Biochemist: A phenylalanine on one strand of the target touches all three CDR loops of the starting nanobody. The target is a YhcH/YjgK/YiaL family protein from Pseudobutyrivibrio.

Target sequence: MKTINDIDARIERVSKMLLAGEYEDVPSGILADGTPYRISEYETKDAKDCIIESHRNHIDVQFVISGSEWINLYAGSGLTSVGEYNAEADAEFWQDGIIESRTIMRPGSIMVIKENVPHMGCVQIDGPEKVKKLVCKIEA

Starting nanobody: QVQLQESGGGLVQAGGSLRLSCVASGRISSDAKMVWFRQAPGKERKFVAAIWLGRLSYAESVKGRFTISRDNAKNTVHLQMNSLKPEDTAVYYCHSVDRELSARYWGKGTQVTVSS

Predicted starting complex, target first:
Amino acid sequence: MKTINDIDARIERVSKMLLAGEYEDVPSGILADGTPYRISEYETKDAKDCIIESHRNHIDVQFVISGSEWINLYAGSGLTSVGEYNAEADAEFWQDGIIESRTIMRPGSIMVIKENVPHMGCVQIDGPEKVKKLVCKIEA
Amino acid sequence: QVQLQESGGGLVQAGGSLRLSCVASGRISSDAKMVWFRQAPGKERKFVAAIWLGRLSYAESVKGRFTISRDNAKNTVHLQMNSLKPEDTAVYYCHSVDRELSARYWGKGTQVTVSS
């Protein structure tokens, strides 16, 4: 059974678990449904020092535990590649893009970023701020 | 918090060789992508070579002549440039993309000039 409905249902299920606090506070772990996640901590910085990346085969469910940051989403055109796509990491990087939208993520915020959407996190709002963020990777 | 410092540039005759180094001050993860770019006067900055997760890649114009390598113990990336041509004249920039730190960094560049 092929599974766009399965992916959407998994995204919804993961999101509910995150909002309910149903995860361990560890650097990497697995949700009750088997979805892997990582928790990272970092300081926000000026956008010029932040990374634009995209994933071809995974969807991000990003959940802010503490702190706040901008997340920028980019147009799929007008970006300059920083080298080649790496299939092992399922990642490629970009520079010099046109922001299509940006959103402040605050504690409790969830953002779902579909495959192939270039995005930048870690962007400071009012100077450097410590952010703790959980990211689930869901196979697309 | 991380600074990249390039060295090894200079003036060299066509057909000669240079070895560029890029030293990172501060913590860079072993899986950070390390990239060399170059920029000729009046031109766009162009990709030259990269090393990431055990894979090497090169711009077509430098394949077979340039070799990128990485020494994690010394926190250093090198670009060995052989069979240099006047068209290789540019400022060469070291660049890192470090997903663990959610950060990218640029060095200030080193001038390479190839005379005929």

Structural biologist: That is target Phe93, numbering each chain sequentially rather than by an antibody scheme. All structures and binding effects here are computed, not measured. Each trial mutates the template, meaning the best design so far.

Biochemist: Begin with S57D. Does predicted binding rise?

Structural biologist: Yes, it rises, and S57D enters the template. Ser57, in the binder's CDR2, rests against target Glu84. Aspartate keeps that contact and adds a hydrogen bond to the Glu84 backbone. This brings like charges close together, but the new bond apparently outweighs the repulsion.

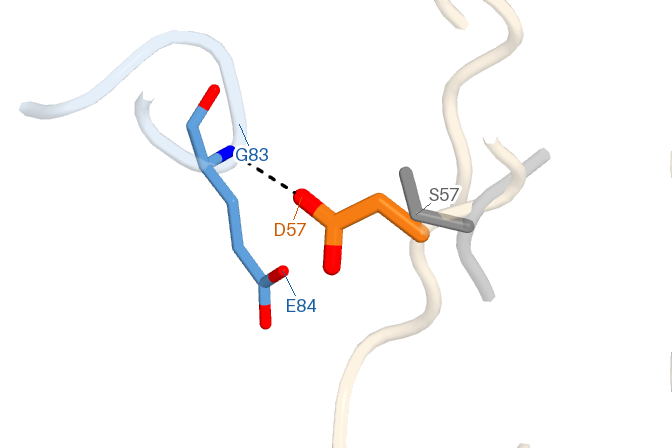
S57D beside target Gly83 and Glu84, with the old side chain gray, the new one orange and target residues blue. In every panel, a dashed line is a polar contact in that particular model; the description keeps to bonds found in a majority of the models.

Biochemist: Might the R104T variant be expected to bind more poorly?

Structural biologist: Yes, much poorer binding is expected. In the template, CDR3's Arg104 hydrogen-bonds to the backbone of target Lys48, Cys50 and Gln95, and pairs its main chain with Asp49. Threonine bonds to target Lys45 and Asp49 and touches Cys50 and Ile51, but seems too short to replace arginine's network. Binder Ser102 also loses its bond to Lys45.

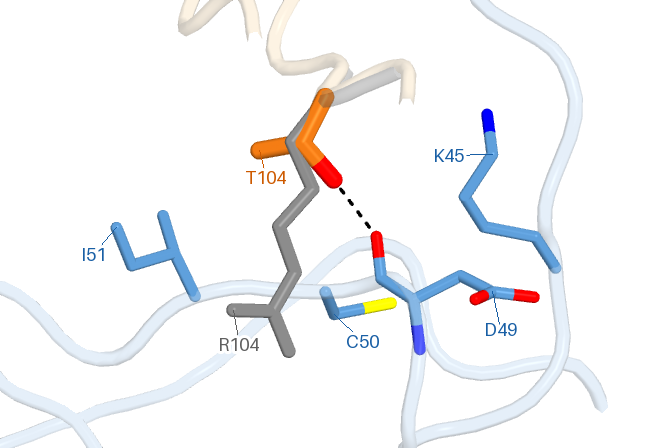
R104T, with the old binder laid onto the new pose, near target Lys45, Asp49, Cys50 and Ile51.

Biochemist: Does the L53Y variant hold on to the target more tightly?

Structural biologist: Seemingly not; its predicted grip loosens. Leu53 in CDR2 only grazes target Asn86 and Ala89, whereas tyrosine lies against Glu88 and Ala89. The added contact doesn't explain the decline.

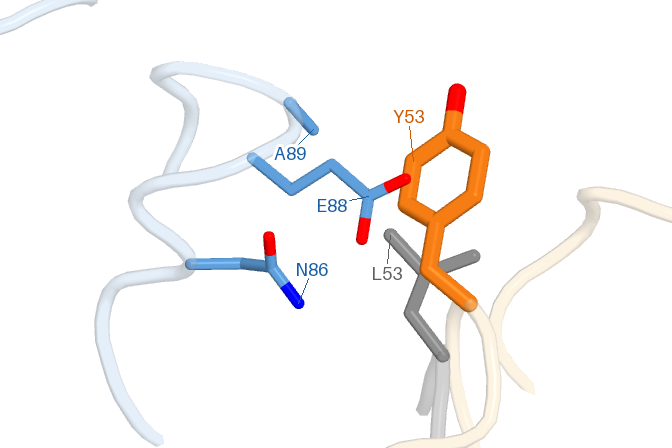
L53Y with target Asn86, Glu88 and Ala89.

Biochemist: Does S102I make the association less stable?

Structural biologist: Yes, far less stable in the prediction. CDR3's Ser102 sits against target Cys122 and bonds through its own backbone to target Lys45. The isoleucine variant cannot be placed reliably, so there are no new contacts to read. Its branching close to the backbone may suit this loop poorly.

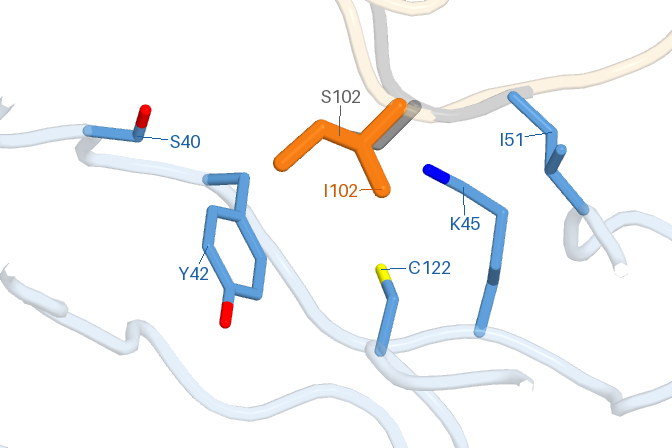
S102I with target Ser40, Tyr42, Lys45, Ile51 and Cys122.

Biochemist: What is the expected affinity change for W52S?

Structural biologist: A large predicted decrease. Trp52 in CDR2 spreads its rings across target Asn86, Ala89, Ala91 and Phe93. With serine, no trustworthy arrangement of the complex emerges, probably because a small polar group cannot cover this mostly nonpolar patch.

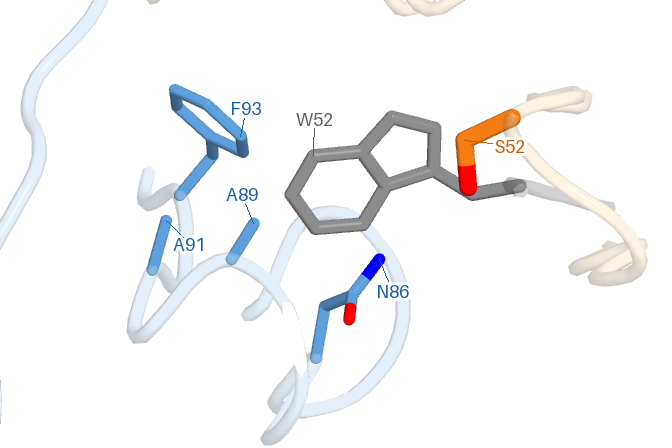
W52S with target Asn86, Ala89, Ala91 and Phe93.

Biochemist: How does binding shift, if at all, with W52D?

Structural biologist: Computed binding shifts sharply downward, and the binder's placement is again uncertain. Burying a charge against target Ala91 and Phe93 would be costly, but neutral serine also fares badly, so loss of the broad indole surface is the likelier shared cause.

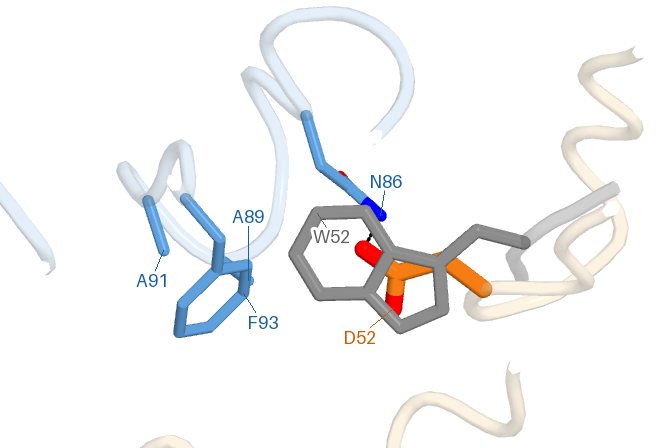
W52D with target Asn86, Ala89, Ala91 and Phe93.

Biochemist: Tell me whether binding rises after H95F.

Structural biologist: No, it is predicted to fall steeply. Binder His95, at the base of CDR3, just brushes target Val82, and phenylalanine makes fuller contact there. That looks favorable and doesn't account for the result. The histidine may help support its own loop, though that is conjecture.

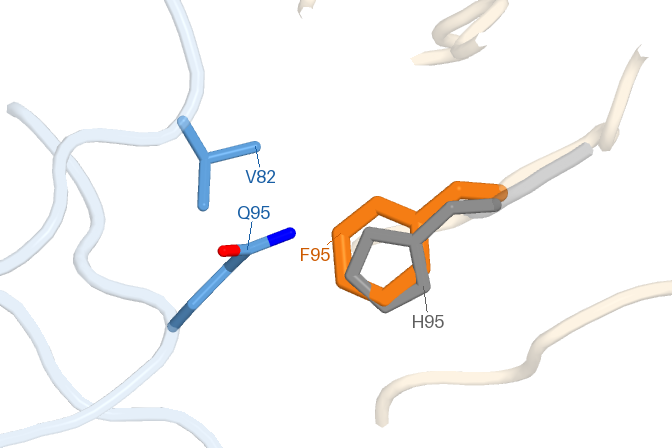
H95F with target Val82 and Gln95.

Biochemist: Should we expect poorer binding from D98E?

Structural biologist: Yes, far poorer binding is expected. CDR3's Asp98 hardly reaches target Ile51, and glutamate hardly reaches Glu53. The changes appear elsewhere: binder Trp52 gains a bond to target Asn86, and binder Leu53 and Arg99 engage Ala89, while binder Phe37 leaves Val82 and Ser102 loses its bond to Lys45. This suggests that Asp98 shapes how the interface fits together.

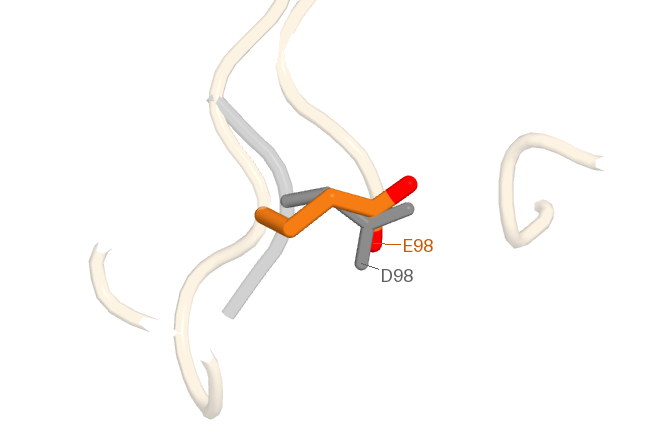
D98E, with the old binder laid onto the new pose and no target residue close enough to draw.

Biochemist: Does the R104Y variant grip the target more tightly?

Structural biologist: Seemingly not; its modelled grip loosens greatly. Tyrosine leans on target Ile51, arginine's hydrogen bonds vanish, and the binder shifts. Binder Arg45 and Arg99 gain bonds to target Gln95 and Ala89 respectively, but binder Ser102 and Ala103 let go of target Lys45. Taken with threonine, this suggests the site needs a long, flexible hydrogen-bond donor.

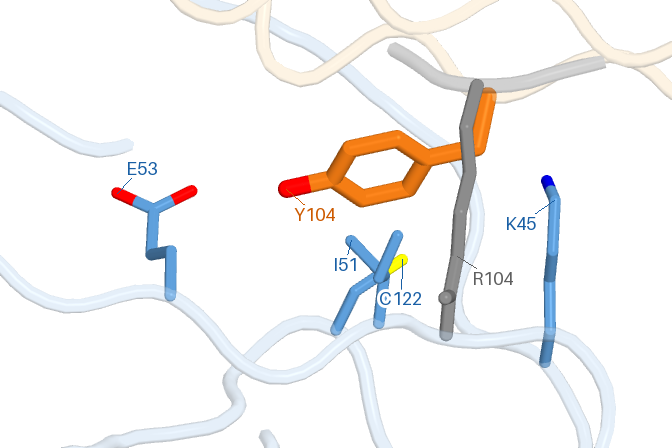
R104Y, with the old binder laid onto the new pose, near target Lys45, Ile51, Glu53 and Cys122.

Biochemist: Is the association less stable with D98I?

Structural biologist: Yes, it is predicted to be much less stable. Asp98 has only its glancing contact with target Ile51 to lose, yet isoleucine leaves no dependable model of the complex. Since both a longer acid and a hydrophobic residue do badly, I infer a structural role for this binder aspartate.

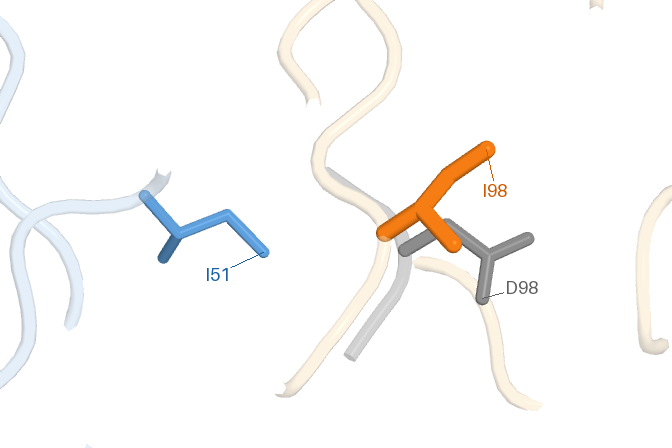
D98I, with the variant laid onto the earlier design's pose, beside target Ile51.

Biochemist: What affinity change is expected for V97I?

Structural biologist: A predicted increase, so V97I joins S57D in the template. Val97 in CDR3 nestles against target Ile51 and Phe93. Isoleucine retains both and also reaches Val82. Its extra carbon probably fills spare room among these hydrophobic side chains while preserving valine's branched shape.

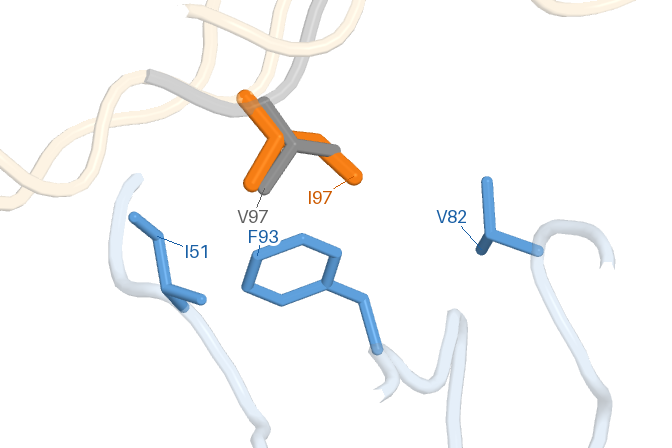
V97I with target Ile51, Val82 and Phe93.

Biochemist: Can you tell me how binding shifts, if at all, with K33I?

Structural biologist: It shifts far downward in the model. CDR1's Lys33 lies along target Val82 and Phe93 and hydrogen-bonds to the Val82 backbone. Isoleucine keeps only the Phe93 contact, and binder Trp106 comes away from target Gln95. Lysine seems to fit because it combines a nonpolar stalk with a hydrogen-bonding tip.

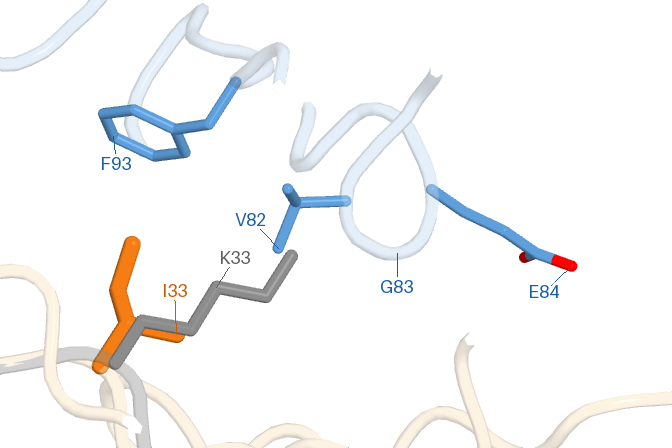
K33I with target Val82, Gly83, Glu84 and Phe93.

Biochemist: Does binding rise after R55K?

Structural biologist: No, predicted binding stays about flat, and the template keeps Arg55. That CDR2 arginine merely skims target Asn86. Lysine forms a salt bridge with target Glu84 and a hydrogen bond to the Tyr85 backbone, but these may only repay the cost of taking charged groups out of water.

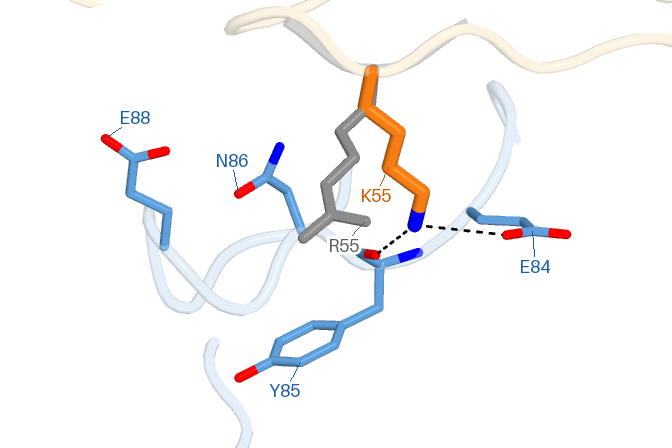
R55K with target Glu84, Tyr85, Asn86 and Glu88.

Biochemist: Might the R99I variant bind more poorly?

Structural biologist: Yes, poorer binding is expected. CDR3's Arg99 forms a salt bridge with target Glu53 and rests on Phe93, although it also sits near the positive target Lys137. Isoleucine preserves the Phe93 contact and removes both charge interactions. The bridge appears to be worth more than relief from the repulsion.

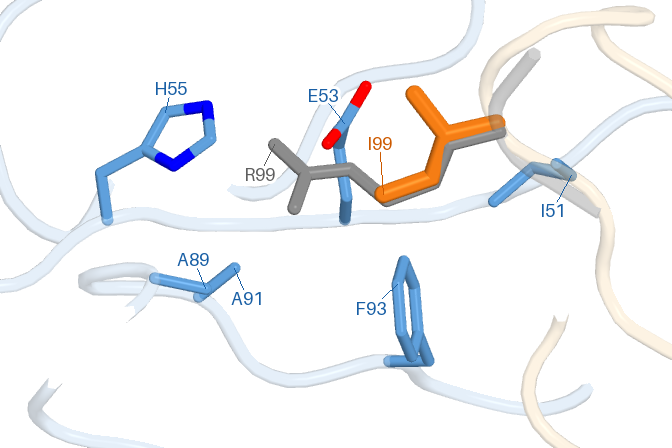
R99I with target Ile51, Glu53, His55, Ala89, Ala91 and Phe93.

Biochemist: Does the R55Q variant hold on more tightly?

Structural biologist: Seemingly yes; its predicted grip tightens, and R55Q is carried into the template. Where arginine scarcely meets target Asn86, glutamine settles against it and hydrogen-bonds both to it and to the Tyr85 backbone. Lysine also reaches Tyr85 without benefit, so the neutral amide's fit with Asn86 is the more plausible advantage.

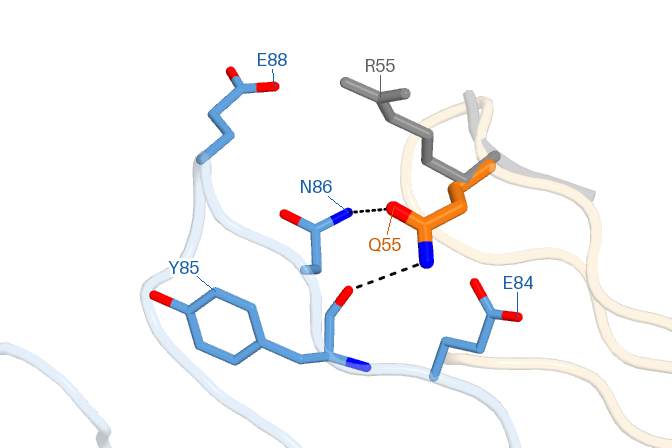
R55Q with target Glu84, Tyr85, Asn86 and Glu88.

Biochemist: Does R99Y destabilize the association?

Structural biologist: Yes, the computed association becomes much less stable. Tyrosine still touches target Phe93 but gives up the Glu53 salt bridge, and binder Ser102 loses its bond to Lys45. New contacts from binder Trp52 and Leu53 to target Asn86, and from binder Gln55 to Glu84, don't compensate. Both replacements for Arg99 point to the value of its charge.

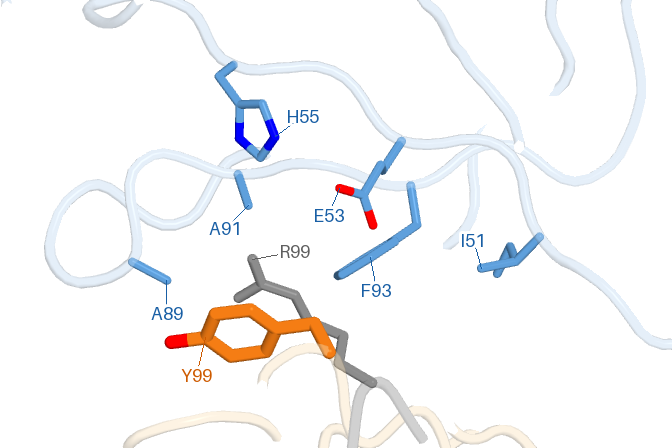
R99Y with target Ile51, Glu53, His55, Ala89, Ala91 and Phe93.

Biochemist: What is the expected affinity change for S102K?

Structural biologist: None to speak of is predicted, so the template keeps Ser102. Lysine lacks the backbone bond to target Lys45 but stays against Cys122 and reaches Tyr42, perhaps an even trade. A long side chain is therefore tolerated, which suggests that isoleucine's trouble here is its branching or nonpolar character.

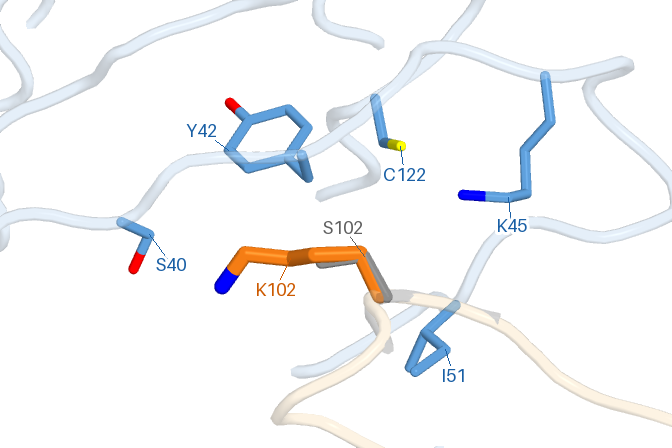
S102K with target Ser40, Tyr42, Lys45, Ile51 and Cys122.

Biochemist: Which design is best overall?

Structural biologist: The S57D/V97I/R55Q variant, which has a confidently modelled interface and is predicted to bind far better than the starting nanobody.

Its sequence: QVQLQESGGGLVQAGGSLRLSCVASGRISSDAKMVWFRQAPGKERKFVAAIWLGQLDYAESVKGRFTISRDNAKNTVHLQMNSLKPEDTAVYYCHSIDRELSARYWGKGTQVTVSS

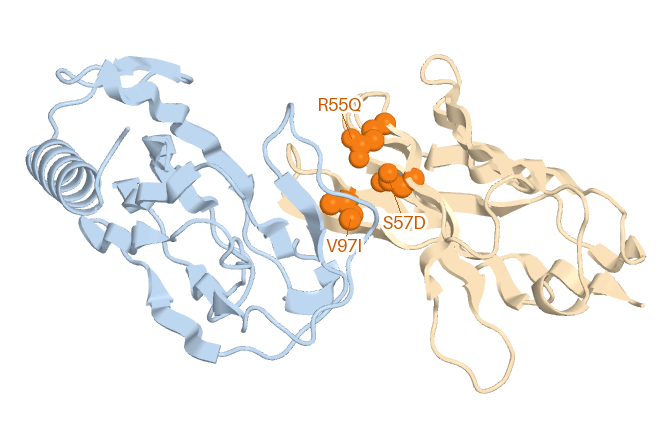
The whole final complex, with the target pale blue, the binder pale orange and the side chains that differ from the start as orange spheres.

Biochemist: What does this target want from a binder?

Structural biologist: The predictions favor a hydrophobic center surrounded by hydrogen bonds, many of them to the target's backbone. At the center, binder Trp52 supplies a broad aromatic face over target Ala89, Ala91 and Phe93, and binder Ile97 fits among Ile51, Val82 and Phe93. Binder Val35, Phe37 and Phe47 also cover Val82, though no trial varies them.

Around that center, they favor long, positive binder side chains: Lys33 for the backbone of target Val82, Arg99 for Glu53, and Arg104 for the backbone of Lys48, Cys50 and Gln95. Along the target loop from Glu84 to Asn86, they favor shorter polar partners, the binder's Asp57 and Gln55.

They argue against shrinking binder Trp52, trading those positive residues for uncharged ones, or placing tyrosine at 53 or isoleucine at 102. They also favor keeping binder His95 and Asp98, which contact the target only lightly yet tolerate none of the replacements tried.